The target is HisH, a subunit of bacterial imidazole glycerol phosphate synthase.

Target sequence: MITILDYGMGNIRSVEKALESLGAACQVRSDLAGCDRLIIPGVGAFGAAMERVGPLAGEIRAFAATGAPVLGICLGQQLLFDSSEELGEHQGLGLIPGRVRYFPPDMGLKVPHMGWSPITICRQDGIGRNVKDGEQAYFVHSLYTDCADKNDVAAVANYGIPFAAMVQRENIYGAQFHPEKSGDVGMRILRSFLEC

Starting nanobody, numbered sequentially along the chain: EVQLVESGGGLVQPGGSLRLSCAASGFPFDYFYMSWVRQAPGKGLEWVAVISPDGSTTDYVDSVKGRFTISRDNAKKSLYLQMNSLRAEDTAVYYCARSRTLKPGENLSISVRGQGTLVTVSS

Here is the predicted structure of the unmutated complex.
Amino acid sequence: MITILDYGMGNIRSVEKALESLGAACQVRSDLAGCDRLIIPGVGAFGAAMERVGPLAGEIRAFAATGAPVLGICLGQQLLFDSSEELGEHQGLGLIPGRVRYFPPDMGLKVPHMGWSPITICRQDGIGRNVKDGEQAYFVHSLYTDCADKNDVAAVANYGIPFAAMVQRENIYGAQFHPEKSGDVGMRILRSFLEC
Amino acid sequence: EVQLVESGGGLVQPGGSLRLSCAASGFPFDYFYMSWVRQAPGKGLEWVAVISPDGSTTDYVDSVKGRFTISRDNAKKSLYLQMNSLRAEDTAVYYCARSRTLKPGENLSISVRGQGTLVTVSS
């Protein structure tokens, strides 16, 4: 059973409808009961999310340690990391080494990065395996995940700087964009996750 | 614009050594797996070696293990292949490639490839 984690922050309905359109049975829960695959969605501030997720953090880490697939979407990708500088300094789930950082302030670009941007796939063994380089995904974010280990970057995009559009470390996956809002490209990524 | 430019090929006697270089530009080099592939006369492409983005993991086709060493310098955006104990069957055009695959023998997934450099191993 696929669980979409409901911790009070995120567009769960869009993710749920995307999975249902792929023919997947999914449940929305605030715990991991009966979970075989976990999706951590989210929008909003990292610190507020970790306050809500914190009571489950140990359970999420234990679930990840079993080798079962985990996908973080947008804020959910960011929560996978050690820490974030968003509105202070906040500890994350620590599933992927690295930090969440603001985009540099002097890029000459508007922040947040909002809209459709091309991605380039770095890993064939992950959930981006059916995406061609240059296909576009829908982004809306002011911070990015800075992987301590570049091997964990599964796709790269550019917005003033190159950044991790997708991440992968063993059974832990993330997408900084919204696959549920990225048309056929996003659906192929979600389908690939369902097949992990 | 993404570019990969190979150099260092040439004529060498069996048992000799060559070092191939590849200069990369137009993409964030240190985010990608890089590979050397080769094409012998009248043959298809063969995956020779692969290296992870930070250089920590490498793999090779069995026929070159112990003889060839892939390496990278991310500061210089360069990929290298040190070829020792060369044999006639190593004669091929060698290509530098941006790849998505860590292991030779898996589905060859090359997004960008250079024009190649010829290595001829002959007495």

Every structure and effect described here came from computational prediction, and none was measured.

## Round 1: D54Y+R100S

In the D54Y+R100S variant, predicted recognition of the target was far poorer than in the starting nanobody, which remained the working design. R100 in CDR3 had lain along target residues I121 to Q124 and formed a salt bridge with target D133, while D54 in CDR2 had hydrogen-bonded to target N151. Serine has neither arginine's reach nor its charge, but the variant could not be placed reliably, and either change could have been responsible.

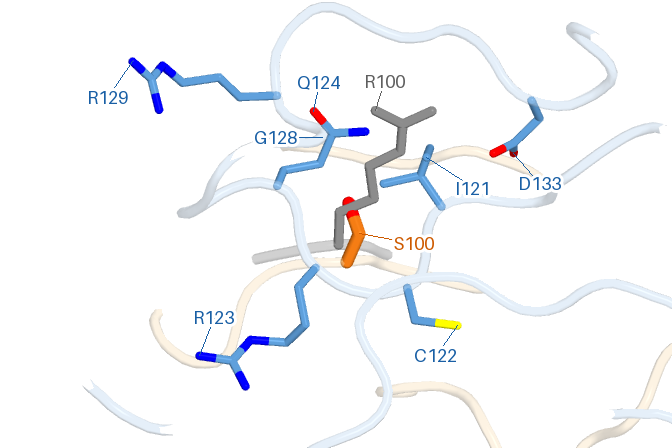
R100S near target I121 to Q124 and D133, with the old side chain gray, the new one orange and target residues blue. Throughout, dashed lines are the polar contacts of just the one model drawn; the description keeps to bonds found in a majority of the models.

## Round 2: R100W+I110L

Once R100W+I110L was made, the binder was predicted to grip far more loosely than the working design, and no dependable binding geometry emerged. I110 in CDR3 had made no lasting target contact, so suspicion fell mainly on R100W. Tryptophan offers plenty of packing surface, but its rigid, neutral ring cannot replace a salt bridge to target D133.

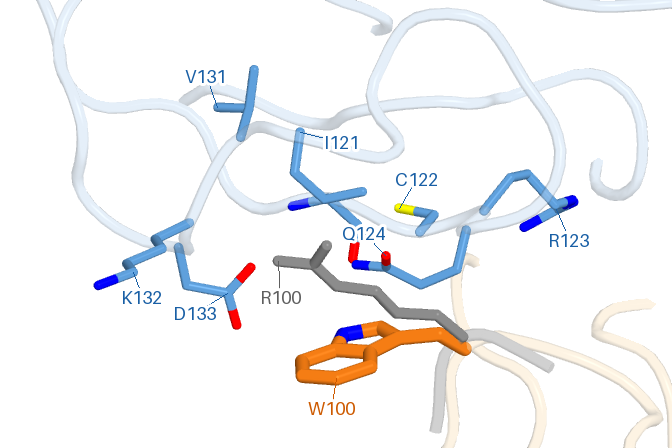
R100W beside target I121 to Q124 and V131 to D133.

## Round 3: S52P

S52P improved predicted binding and was carried forward. Both serine and proline at this CDR2 position only grazed target N151. Elsewhere, binder L102 gained packing against target D125, and binder P28 lost its contact with target V156. Proline restricts the backbone and may have adjusted the loop, but the local contacts did not explain the gain.

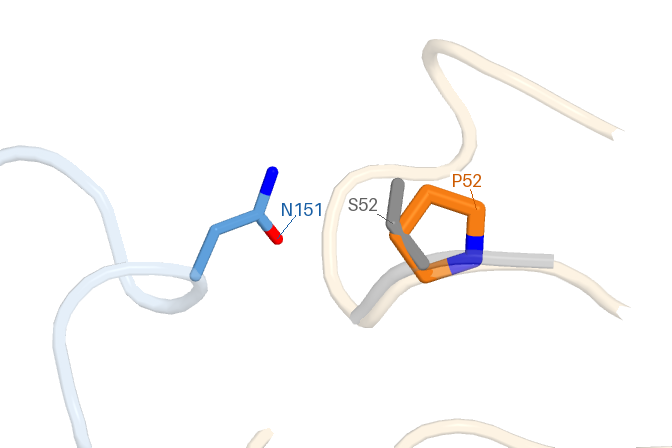
S52P next to target N151.

## Round 4: D30E+Y33E+D54H+L102Y

The computed verdict on D30E+Y33E+D54H+L102Y was strongly destabilizing for binding. In the working design, D30 in CDR1 had paired with target K150, Y33 had brushed target C122, R123 and N151, D54 had bonded to target N151, and L102 had rested on target D125. With all three loops altered and no trustworthy placement, the loss could not be assigned to one change.

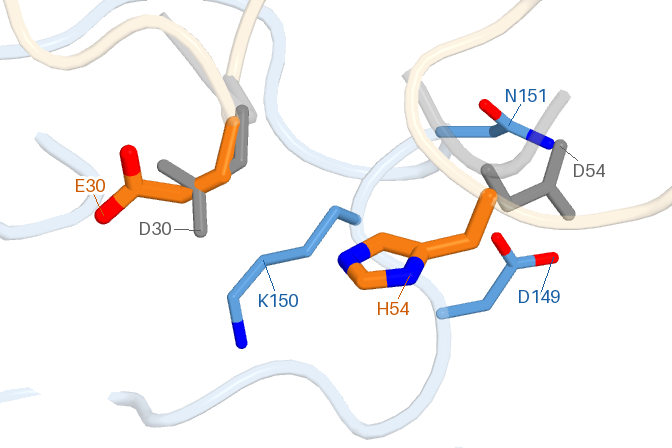
D54H and D30E with target D149, K150 and N151.

## Round 5: P53A+D54S

With P53A+D54S, predicted affinity improved, and both CDR2 changes joined S52P in the working design. A53 kept proline's packing against target K150 and N151 and added a backbone hydrogen bond to N151. S54 preserved aspartate's hydrogen bonds to that residue while removing a negative charge near target D149.

Binder Y31 and Y33 also gained hydrogen bonds to target R123, although the losses included the salt bridge from binder D30 to target K150. Less repulsion and a freed backbone NH are both plausible reasons for the gain, but neither change was tested alone.

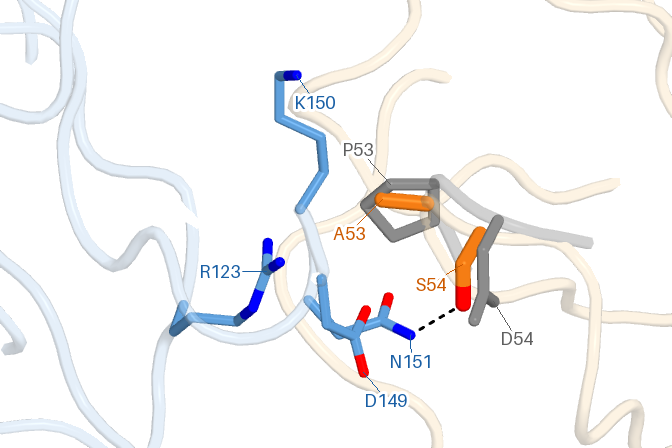
D54S and P53A with target R123 and D149 to N151.

## Round 6: F32L

The modelled affinity conferred by F32L trailed that of the working design by a wide margin. F32 in CDR1 had packed against target T120, C122 and V156, and the leucine variant found no convincing bound position. Because leucine is also hydrophobic, this single change suggested that the patch needs the size or flat shape of the ring.

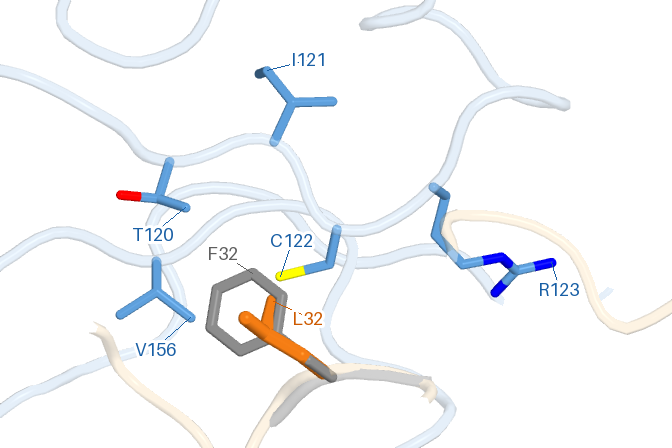
F32L among target T120 to R123 and V156.

## Round 7: Y31F

In the Y31F variant, predicted recognition was about equal to that of the working design, so tyrosine stayed. This CDR1 ring still sat against target K150, V153, V156 and P162, and now reached F163 too. The hydrogen bond to the target P162 backbone disappeared, as did a backbone bond to target R123. Ring packing appeared to matter more than the hydroxyl.

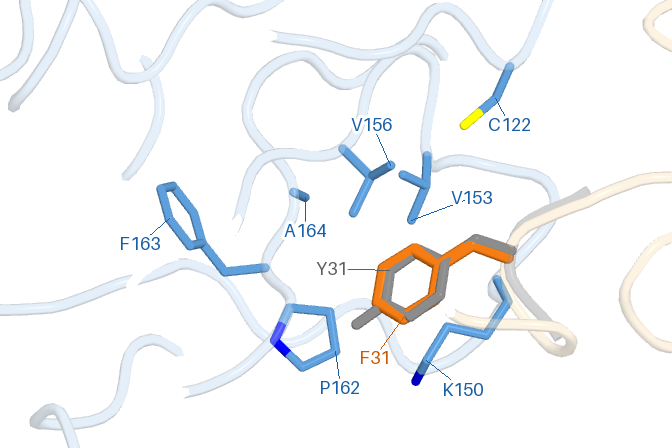
Y31F with target K150, V153, V156, P162 and F163.

## Round 8: S54H+R100Q

Once S54H+R100Q was made, the expected grip was much looser than the working design's. Q100 retained hydrogen bonds to the backbone of target I121 and Q124, but lost the D133 salt bridge and the packing against I121 and R123. H54 kept only its backbone bond to target N151, and binder Y31 lost its bond to target R123. Glutamine's missing charge was a likely cost, though histidine may have contributed.

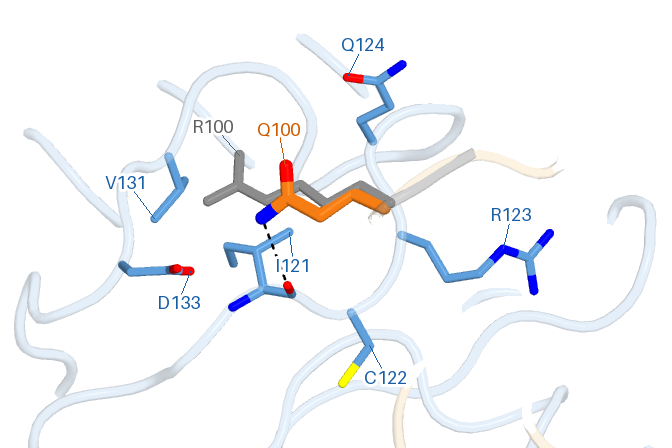
R100Q alongside target I121 to Q124 and D133.

## Round 9: P52T+R100L

P52T+R100L sharply reduced predicted binding relative to the working design, leaving the bound arrangement uncertain. P52 had made only glancing contact with target N151, whereas R100 had supplied packing, hydrogen bonds and the charge facing target D133. Leucine's side chain can offer only packing, making it the likelier culprit, although the previously helpful proline was also removed.

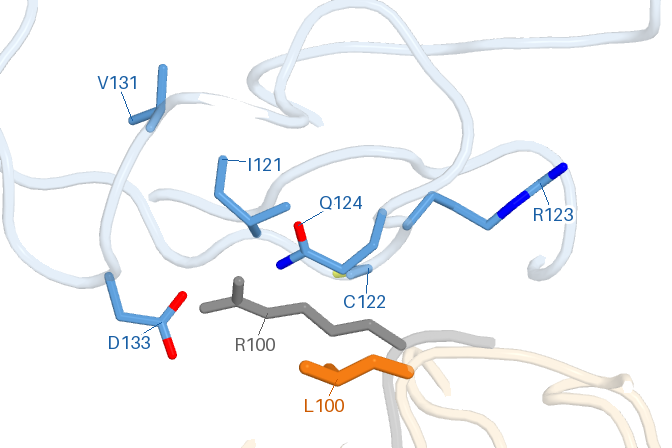
R100L near target I121 to Q124, V131 and D133.

## Round 10: P52S+A53P+S54D+E106G

For P52S+A53P+S54D+E106G, the prediction was a large destabilization of binding. These changes restored the starting CDR2, while position 106 in CDR3 had no steady target contact before or after. P53 scarcely reached target N151, and D54 lost serine's bonds to it while bringing negative charge back beside target D149. Binder Y31 and Y33 lost their bonds to target R123. Binder D30 regained its salt bridge to target K150, which evidently did not compensate.

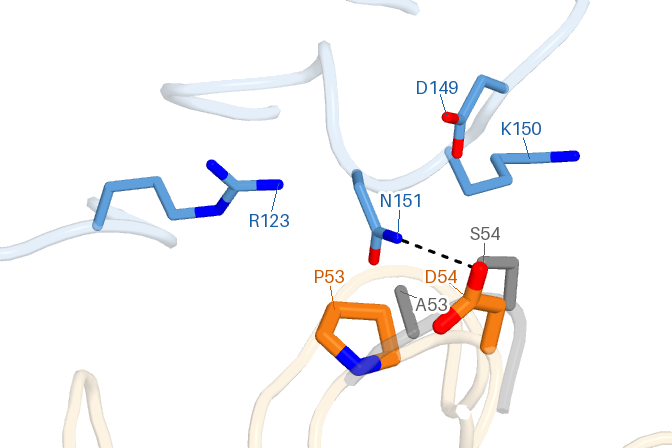
S54D and A53P beside target R123 and D149 to N151.

## Round 11: Y31F+Y33A

With Y31F+Y33A, computed affinity worsened. F31 kept the ring's packing but not tyrosine's hydrogen bonds, and A33 gave up both packing and a hydrogen bond with target R123. Binder R100 also stopped packing against target C122 and R123. Since Y31F alone had been neutral in this same design, Y33A was the probable cause, perhaps partly because its ring had helped seat CDR3.

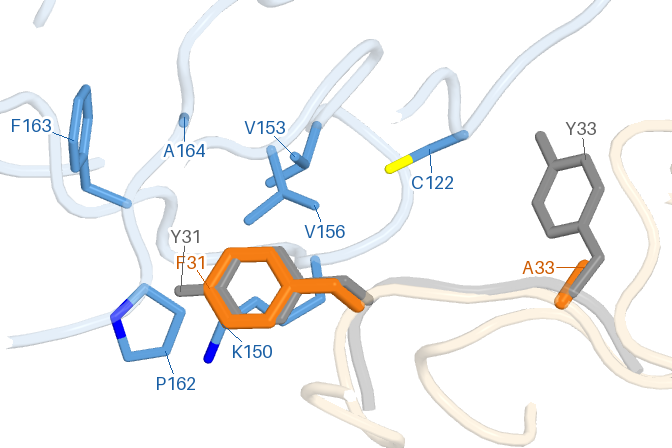
Y31F and Y33A with target C122, K150, V153, V156 and P162.

## Round 12: Y31F+P52S+R100K+S109N

The predicted affinity conferred by Y31F+P52S+R100K+S109N exceeded that of the working design, and all four changes were carried forward. F31 added packing against target F163. The restored S52 now hydrogen-bonded to target N151, as did the unchanged binder S56. K100 kept the salt bridge to target D133 and the backbone pairing with Q124, though it no longer packed against R123. N109 in CDR3 lay against target Q124 as serine had, and binder R98 lost its salt bridge to target D133.

No single change could be credited. Serine at 52 may have become more useful with A53 and S54 beside it, which would make the best residue there dependent on its neighbours.

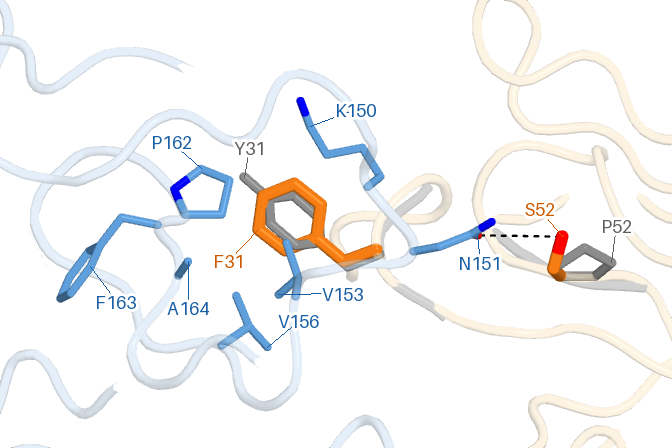
Y31F and P52S near target K150, N151, V156, P162 and F163.

## Round 13: Y33W+A53E+K100L+S111K

In the Y33W+A53E+K100L+S111K variant, modelled recognition was far poorer than in the new working design, with no reliable complex to inspect. K100L removed the charge facing target D133, Y33W replaced a hydrogen-bonding partner of target R123, and A53E put an acid into the loop near target D149. S111 in CDR3 had only skimmed target D133, and lysine there did not rescue the combination.

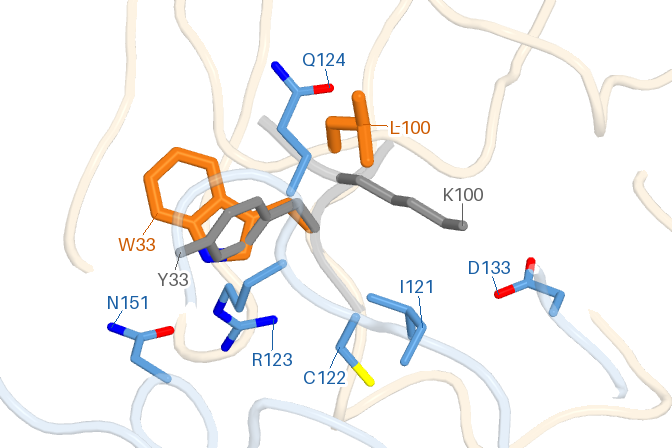
K100L and Y33W laid onto the earlier design's pose, with target I121 to Q124, D133 and N151.

## Round 14: R98T+S99G

Once R98T+S99G was made, the binder was expected to hold the target far more loosely. Both CDR3 residues had made only marginal contacts, R98 with target T120 and D133 and S99 with target C122. T98 made no steady contact, and G99 remained marginal.

Binder K100 lost packing against target I121 and C122, and binder F31 lost its bond to target R123, although binder Y33 gained contacts with target C122 and N151. The original pair may have supported the loop's shape, which a flexible glycine could disturb.

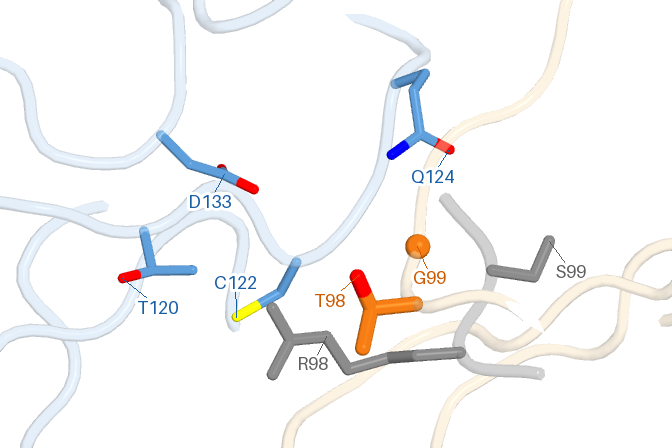
S99G and R98T with target T120, C122, Q124 and D133.

## Round 15: F31Y

F31Y did essentially nothing to predicted binding, and phenylalanine stayed. Tyrosine kept the packing against target K150, V153, V156 and P162, while dropping the F163 contact and the backbone bond to R123. This mirrored round 7, with either ring serving about equally well.

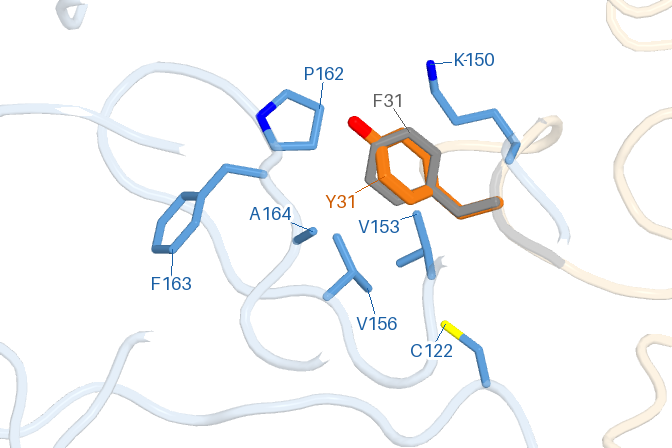
F31Y among target K150, V153, V156, P162 and F163.

## Round 16: T101I

The computed verdict on T101I was neutral for binding, and it was not kept. T101 in CDR3 had rested against target Q124, which isoleucine only brushed, and binder F31 lost its backbone bond to target R123. Neither contact seemed essential.

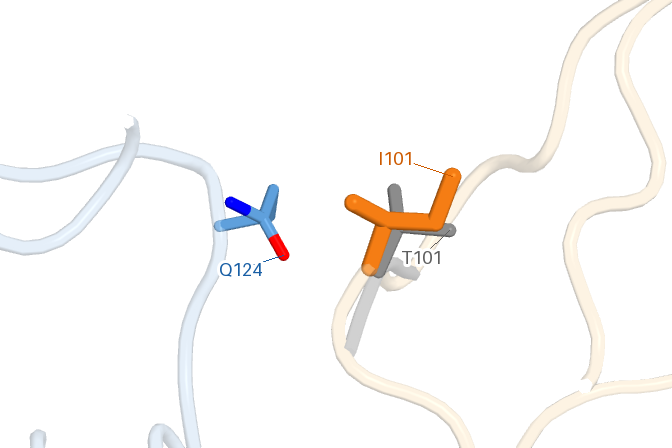
T101I next to target Q124.

## Round 17: F31Y+Y33E+A53E+S54K

With F31Y+Y33E+A53E+S54K, predicted affinity fell steeply, and the binder had no well-defined placement. F31Y alone had been harmless, which pointed to the other three changes. Y33E removed the ring lying against target R123, while A53E and S54K put long, charged side chains where small ones had fitted against target N151. Any attraction to nearby opposite charges was apparently insufficient.

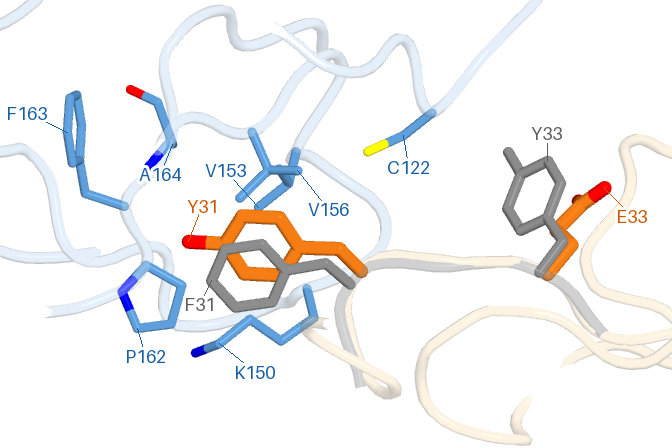
F31Y and Y33E laid onto the earlier design's pose, with target C122, K150, V156 and P162.

## Round 18: F31L+S52N+K100G+S111H

The modelled affinity conferred by F31L+S52N+K100G+S111H fell far short of the working design's. L31 no longer reached target P162 or F163. N52 packed against target N151, but the hydrogen bonds from binder positions 52 and 56 were gone. G100 kept only faint contacts, and H111 had no steady ones. Binder R98 recovered its salt bridge to target D133 and binder A53 gained packing against target N151, seemingly too little to offset losses in all three loops.

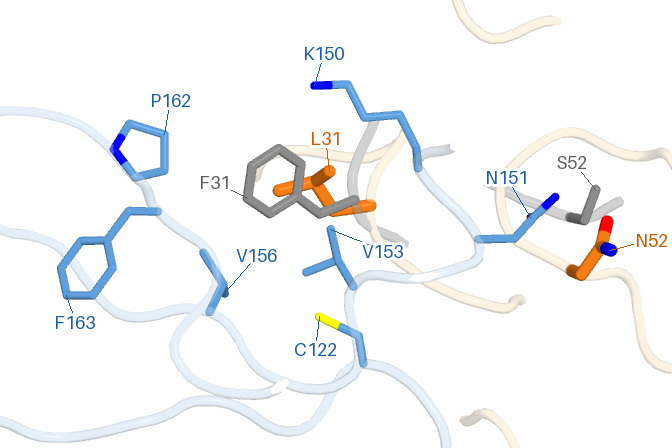
F31L and S52N with target K150, N151, V156, P162 and F163.

## The final design and what the target wants

The best design came from round 12 and was predicted to bind far better than the start, with a confidently modelled interface. Its net changes were Y31F+P53A+D54S+R100K+S109N, since position 52 had returned to serine.

Final sequence: EVQLVESGGGLVQPGGSLRLSCAASGFPFDFFYMSWVRQAPGKGLEWVAVISASGSTTDYVDSVKGRFTISRDNAKKSLYLQMNSLRAEDTAVYYCARSKTLKPGENLNISVRGQGTLVTVSS

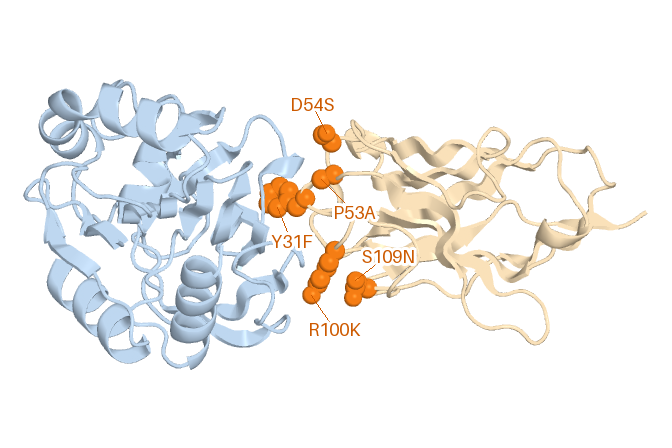
The whole final complex, with the target pale blue, the binder pale orange and side chains that differ from the start as orange spheres.

In CDR1, the predictions favored three aromatic residues: phenylalanine or tyrosine at 31 against target K150, V153, V156 and P162, phenylalanine at 32 against target T120, C122 and V156, and tyrosine at 33 against target R123. In CDR2, they favored small, uncharged residues, with S52, A53, S54 and S56 surrounding target N151 with hydrogen bonds.

In CDR3, they favored lysine or arginine at 100, long enough to lie along target I121 to Q124 and positively charged to pair with target D133. Every variant without that charge fared far worse, although each carried other changes too. Binder position 101 tolerated isoleucine.

The predictions argued against removing the CDR1 rings, putting bulky or charged residues at binder positions 53 and 54, or placing an acid beside target D149. They also disfavored replacing binder R98 and S99 together, even though that pair hardly touched the target in the final design.